The target was a ribosomal protein eL8/eL30/eS12/Gadd45 domain-containing protein from Aquificota.

Target sequence: MGCLENKKLRKLGVSKENVKENLKKQIVNFLQLGWRSRQIKIGFDDSIKEIRKGKKGFLIVAEDIAERTKRNILREHKGEYFQIFKKAEIGHFLGRGEVGIIFVPETKFGLKLKNLLKQYLQLDTRR

Starting minibinder sequence: NPILDALETRVYAATTAAEFKALLLQIIALFVEEGNFRSDEEEERADRLRGIALNFYAEAEDREQ

The two are predicted to dock like this:
């Protein structure tokens, strides 16, 4: 009895956490493909160049970015930004050293990635 | 360029996310290996096709969710 109820509860809990984890995996997959396709820019310097060219898009800003760096990029970028990963996490899944800032252009790719980010963060901000 | 012609034909004929991802990876490989482009124009064409394939992949992923 307890074993079967535990399996049911685990399946329900895994289903909720599975949705969040699946969204996170999709976000990572899109970022990895965007990077390999040269469709996203990483780092402060490359991101601010795109912003200053007037390219429409959004930012992903590391959760542990230095406050001065965040203030400096957001002075230039007045659009949307999202915080989901630490610098080391971004570096890891892109095969690089720490990455604090990503610029994503407002293409069909970028819009899909933005929707995934919003869905994930909506689930995450519930608690 | 017969390689780019074939890839472009396949990109516009494909329909599934798996197909677009496979094609995208093939186009990306052209930029990793040396000697695949004889001119800046060929490289620019490949770059545009890479962007198209990524966008088609994103659209197909959205449809299949």
């Amino acid at each position: 009895m307890g074993c079967l109820e535990n399996k049911k509860l685990r399946k329900l809990g895994v289903s909720k956490e599975n949705v969040k984890e699946n969204l996170k995996k999709q976000i990572v997959n899109f970022l990895q493909l965007g990077w390999r396709s040269r469709q996203i820019k990483i780092g402060f310097d490359d991101s601010i160049k795109e912003i200053r060219k007037g390219k429409k898009g959004f930012l992903i800003v590391a959760e542990d970015i230095a406050e001065r760096t965040k203030r400096n990029i957001l002075r230039e970028h007045k659009g949307e930004y999202f915080q989901i990963f630490k610098k080391a996490e971004i570096g890891h899944f892109l095969g690089r050293g720490e990455v604090g800032i990503i610029f994503v252009p407002e293409t069909k790719f970028g819009l899909k990635l933005k929707n995934l980010l919003k869905q994930y963060l909506q689930l995450d901000t519930r608690r | 360029n017969p390689i780019l012609d074939a890839l472009e034909t396949r990109v516009y004929a494909a329909t599934t996310a798996a197909e677009f991802k496979a094609l995208l990876l093939q186009i990306i490989a052209l930029f990793v290996e040396e000697g695949n482009f004889r001119s800046d124009e060929e490289e620019e064409r490949a770059d545009r096709l890479r962007g198209i394939a990524l966008n088609f992949y994103a659209e197909a992923e959205d449809r299949e969710q």

All structures and effects on binding were predicted rather than measured, and may be mistaken.

The first variant carried the binder replacements I3->L, L25->Y and N55->D. I3 had no lasting contact with the target, L25 grazed target L33 and R36, and N55 lay against target K108 while hydrogen bonding to the backbone of F109. The variant ranked about level with the starting design, which remained the parent sequence for further replacements. L3 stayed out of contact, D55 kept the asparagine's interactions, and Y25 settled against target L33 and R36. Binder K21 also came to rest on target L33, while binder Q65 lost a hydrogen bond to target Q26, so gains and losses may have cancelled.

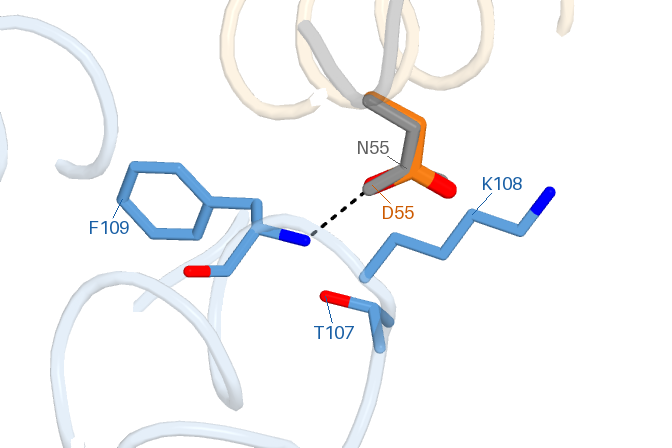
Binder N55->D beside target T107, K108 and F109, with the old side chain in gray, the new one in orange and target residues in blue. Each close-up shows one of several predicted models, with close polar atoms joined by dashes; the discussion ignores those that don't recur across predictions.

I28->K, R50->P and D62->H came next. In the binder's second helix, I28 rested on target R36. In its third, R50 lay against target S37 and R38 and hydrogen bonded to the S37 backbone, while D62 formed a salt bridge with target K112. This variant was expected to be a weaker binder and was dropped. It could not be placed reliably on the target. Proline may have disrupted the helix, lysine may have been repelled by R36, and histidine probably gave up the salt bridge.

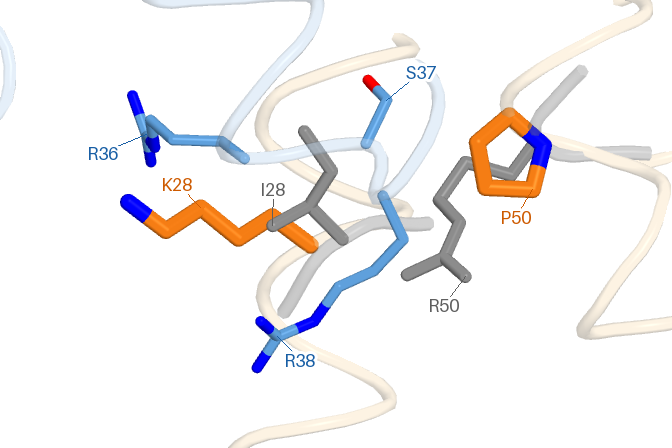
Binder R50->P and I28->K, overlaid on the parent pose, with target R36, S37 and R38.

The single replacement R10->K altered a residue of the first helix that made no persistent contact with the target. The variant ranked far higher and became the parent sequence. K10 did not engage the target either, although binder L24 now packed against target L33. An indirect effect on how the helices sat was possible, but the contacts did not explain so large a gain.

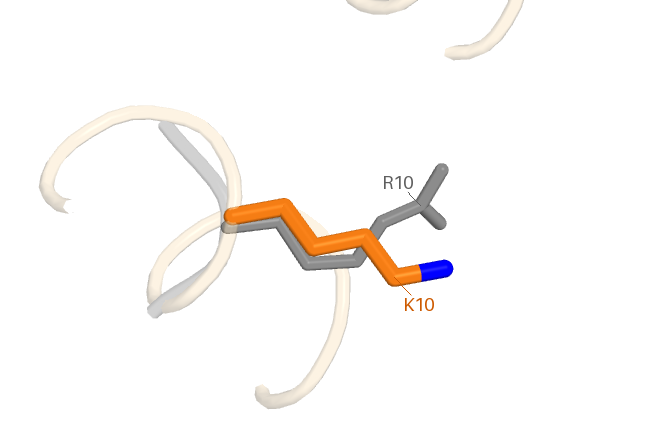
Binder R10->K, with no target residue near enough to be shown.

D62->Y exchanged the aspartate that leaned on target K112 and paired with its charge. A much weaker binder was expected, and the parent sequence was kept. No dependable binding geometry emerged. Because the replacement came alone, it suggested that this position needed a negative charge facing the lysine, had little room for an aromatic ring, or both.

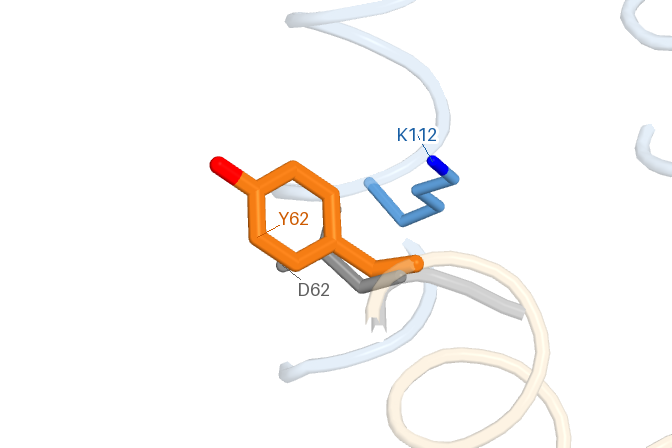
Binder D62->Y, overlaid on the parent pose, with target K112.

Another variant combined F31->Y, V32->G and E61->V. Neither F31 nor V32 touched the target consistently, whereas E61 lay against target F30. The combination ranked far lower and was set aside, its position on the target uncertain. Glycine favors a flexible backbone and may have destabilized the second helix, though this variant could not separate the three effects.

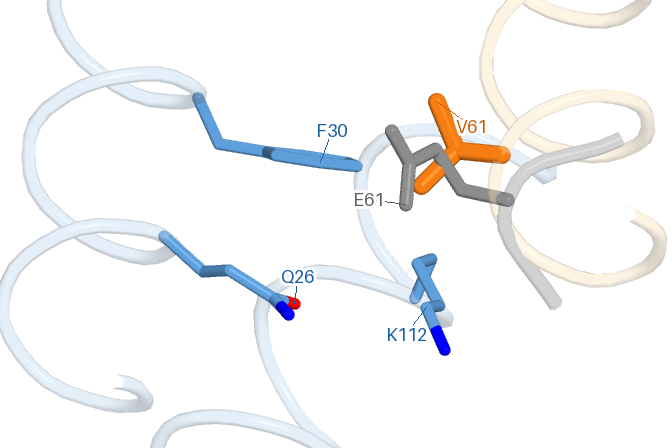
Binder E61->V with target Q26, F30 and K112.

L24->F changed the leucine in the second helix that sat against target L33. On its own, it made the design rank far lower, so the leucine stayed. The model found no convincing arrangement for the complex. Both side chains are hydrophobic, which pointed to size or shape: a rigid, flat ring probably fitted poorly in the space that had held leucine.

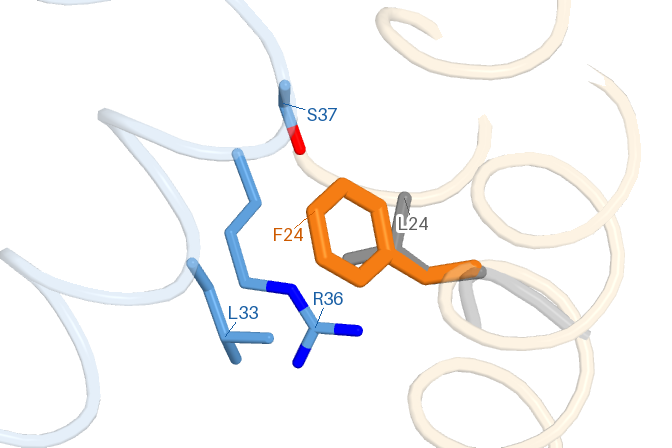
Binder L24->F, superimposed on the parent pose, with target L33, R36 and S37.

The third helix then received L54->F, E59->M and D62->N. L54 nestled against target Q39 and F109, while E59 and D62 formed salt bridges with target K108 and K112, respectively. The result was expected to be a far weaker binder and was not retained. Its contacts could not be assigned with confidence. Neutralizing the partners of both lysines plausibly removed attraction, and phenylalanine may have crowded the site around F109.

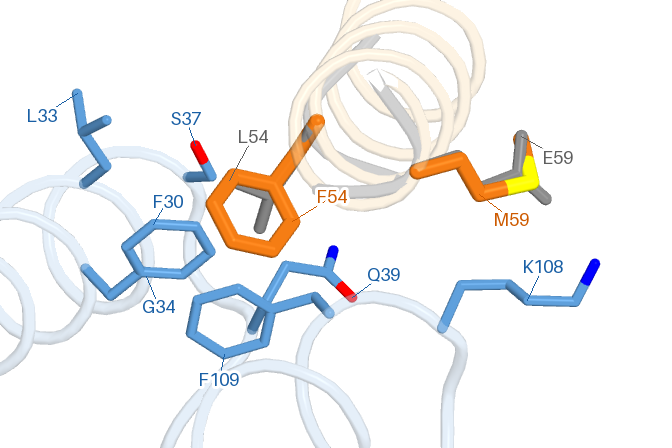
Binder L54->F and E59->M, overlaid on the parent pose, with target F30, L33, G34, S37, Q39, K108 and F109.

L24->T, E61->M and D62->Y replaced the binder residues that met target L33, F30 and K112, respectively. This variant ranked far lower than the parent sequence, which stood unchanged. No trustworthy pose was obtained. D62->Y had already been damaging alone and could have accounted for the result, although the smaller, more polar threonine may also have covered L33 less well.

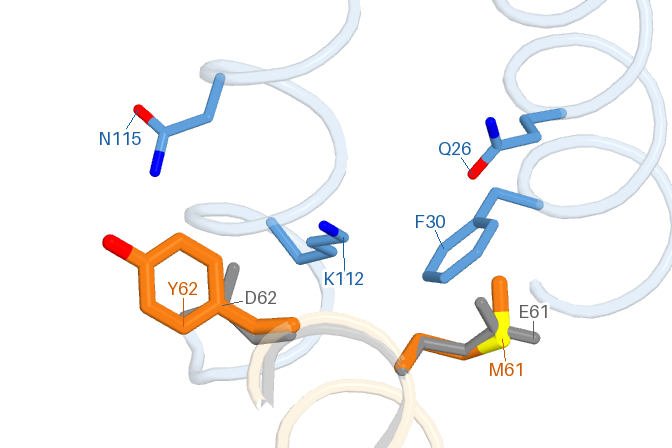
Binder E61->M and D62->Y, superimposed on the parent pose, with target Q26, F30, K112 and N115.

In the variant with L24->K, I28->L and E61->K, the original side chains had rested on target L33, R36 and F30, in that order. The prediction was for a much weaker binder, and none of the replacements was kept. How it would dock was unclear. Added positive charge probably suited neither the hydrophobic L33 and F30 nor the arginines and lysines around them on the target.

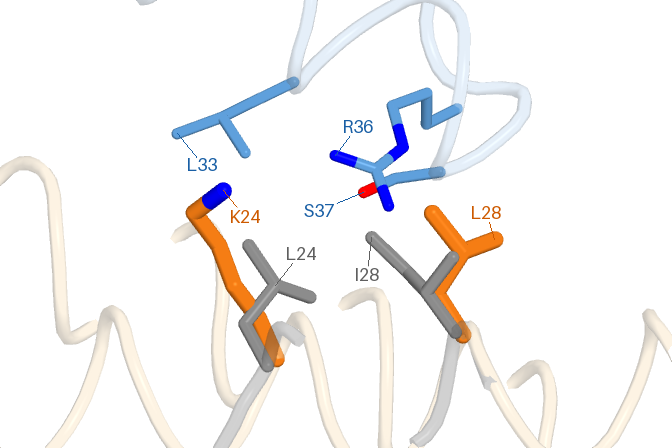
Binder I28->L and L24->K, overlaid on the parent pose, with target L33, R36 and S37.

F31->Y and E61->V appeared again, this time with R50->A. F31 had no stable target contact, and E61 lay on target F30. R50 touched target S37 and R38 and hydrogen bonded to the S37 backbone, with its positive charge close to that of R38. Expected to be a much stronger binder, the variant became the parent sequence, with K10 carried along.

Y31 now packed against target S37 and R38, whereas A50 only brushed target S37 and Q39, and V61 only brushed target F30 and K112. Elsewhere, binder I28 reached target S37, and binder E43 and D47 each formed a salt bridge with target R38. Removing the binder's arginine probably relieved repulsion and let R38 approach these acids, though no variant isolated that replacement. Since Y31 and V61 were acceptable here, their earlier poor showing likely reflected V32->G or the continued presence of R50.

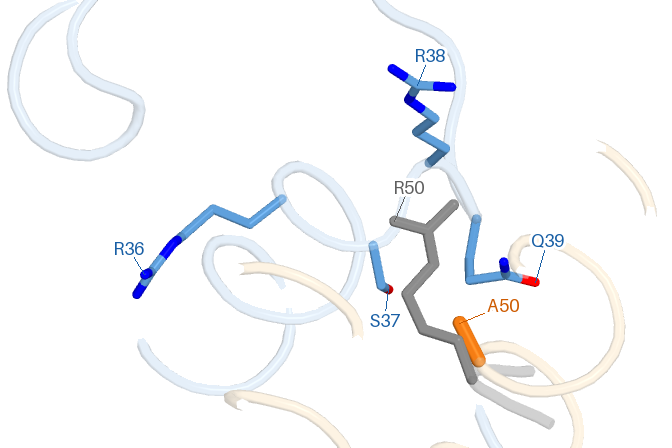
Binder R50->A with target R36, S37, R38 and Q39.

D47->G, G51->Y and Y57->I were then made together. D47 paired with target R38 and had a backbone hydrogen bond to target Q39, which G51 scarcely reached. Y57 hydrogen bonded to target N29 and lay across F30 and L33. The variant ranked far lower and was discarded, with no well-defined placement. Isoleucine could offer neither the tyrosine's hydroxyl nor its broad ring, and glycine could form no salt bridge. Either loss, or crowding by Y51, might have been responsible.

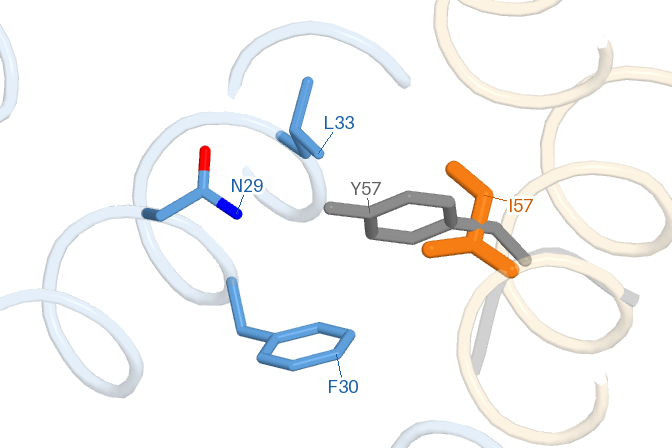
Binder Y57->I, superimposed on the parent pose, with target N29, F30 and L33.

N55->D was next examined alone, at the asparagine that touched target K108 and hydrogen bonded to the backbone of F109. The ranking hardly moved, and N55 was retained. Aspartate preserved both interactions and added a hydrogen bond to target T107. As in the first variant, a short side chain able to accept a hydrogen bond from the backbone seemed sufficient, whether charged or neutral.

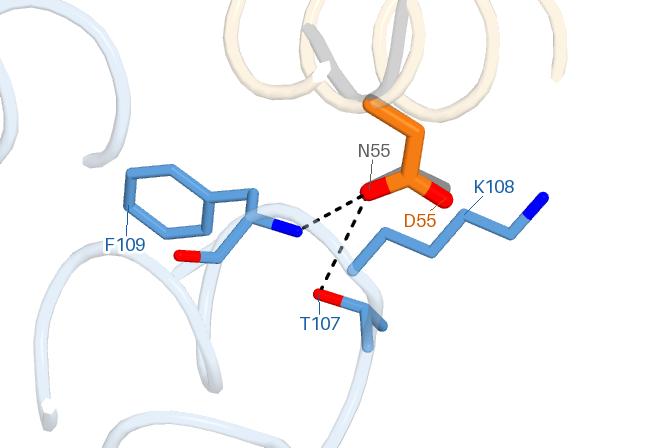
Binder N55->D with target T107, K108 and F109.

E59->D shortened the acidic side chain that lay along target K108 and formed a salt bridge with it. The variant was expected to bind about as well as the parent sequence and did not displace it. D59 kept the salt bridge but lost the packing, which suggested that the glutamate's extra length contributed little.

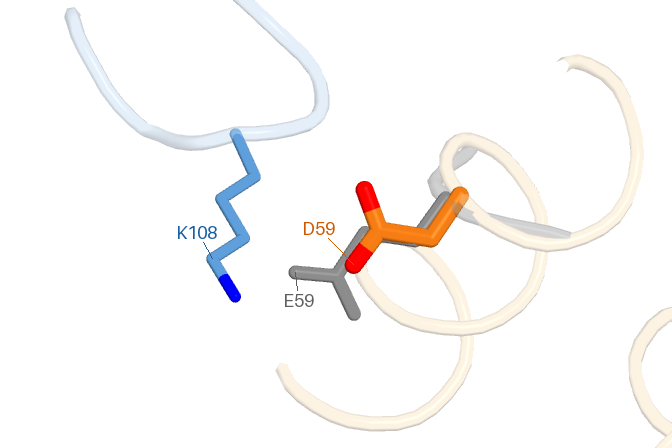
Binder E59->D with target K108.

A further variant brought together I28->W, Y31->W and E59->Q. I28 sat against target R36 and S37, Y31 against target S37 and R38, and E59 paired with target K108. It ranked much lower and went no further. With no reliable pose, the cause was uncertain. Tryptophans about a helical turn apart may have been too bulky for the surface around S37, and glutamine lacked the charge to complement K108.

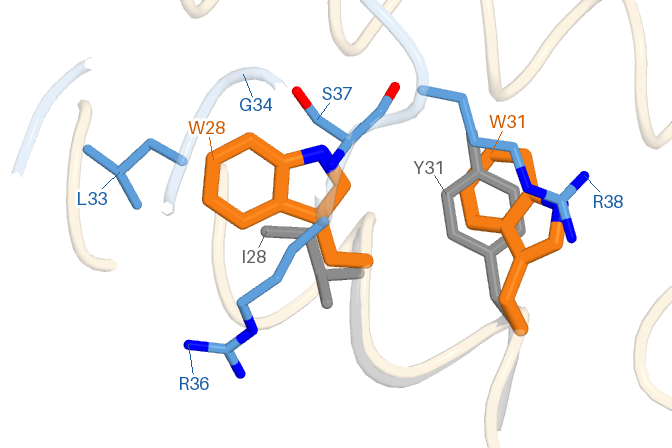
Binder Y31->W and I28->W, overlaid on the parent pose, with target L33, G34, R36, S37 and R38.

K21->R exchanged one basic residue for another where the second helix made glancing contact with target N29 and L33. Predicted binding was essentially unchanged, and the lysine stayed. Arginine touched the same residues just as lightly, consistent with a peripheral position that accepted either side chain.

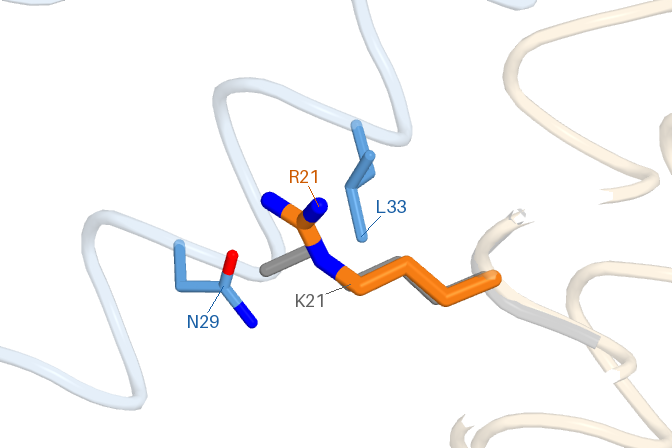
Binder K21->R with target N29 and L33.

E43->I, A50->L and A58->V all fell in the third helix. E43 formed a salt bridge with target R38, A50 skimmed target S37 and Q39, and A58 fitted against target F30 and K112. This design was expected to be a far weaker binder, leaving the parent sequence in place. I43 made no sustained contact, L50 pressed on target S37, and V58 met target F109 and K112 but no longer F30. Binder Y31 lost its packing on target S37, and the backbone hydrogen bonds linking binder D47 to target Q39 and binder N55 to target F109 disappeared. The larger side chains may have wedged the surfaces apart, compounding the loss of the salt bridge.

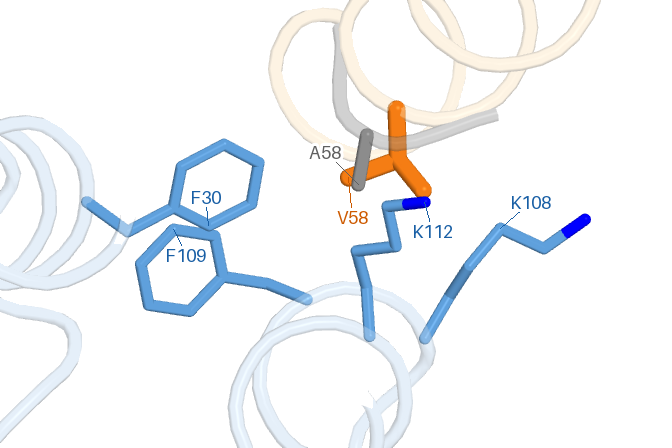
Binder A58->V with target F30, K108, F109 and K112.

The best design overall carried R10->K, F31->Y, R50->A and E61->V. It ranked far higher than the starting design, and its interface was predicted with confidence.

Final sequence: NPILDALETKVYAATTAAEFKALLLQIIALYVEEGNFRSDEEEERADRLAGIALNFYAEAVDREQ

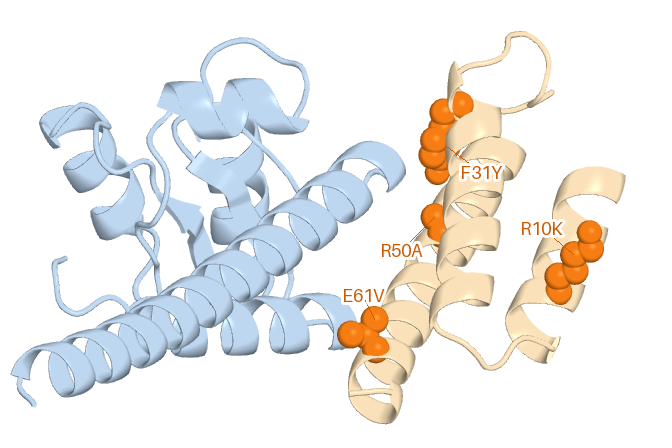
The whole final complex, with the target in pale blue, the binder in pale orange and side chains that differ from the start as orange spheres.

The predictions favored a binder whose second and third helices met the target's basic residues with acids and covered its hydrophobic patch with closely fitting side chains. Binder E43 and D47 paired with target R38, binder D62 with target K112, and either glutamate or aspartate at binder position 59 with target K108. Aliphatic binder residues supplied much of the packing: L24 on target L33 and S37, I28 on target R36 and S37, and L54 on target Q39 and F109. Binder Y57 covered target F30 and L33 while hydrogen bonding to N29, and binder Y31 lay against target S37 and R38. Asparagine or aspartate at binder position 55 engaged the backbone of target F109. Small residues appeared to suit binder positions 50 and 58, and lysine was preferred to arginine at position 10 for reasons that remained unclear.

The clearest replacements to avoid were phenylalanine at binder position 24 and tyrosine at 62, each unfavorable alone. Less directly, the combined variants argued against positive charge near the target's arginines and lysines, glycine or proline introduced into the contacting helices, and extra bulk where the modelled fit was already close.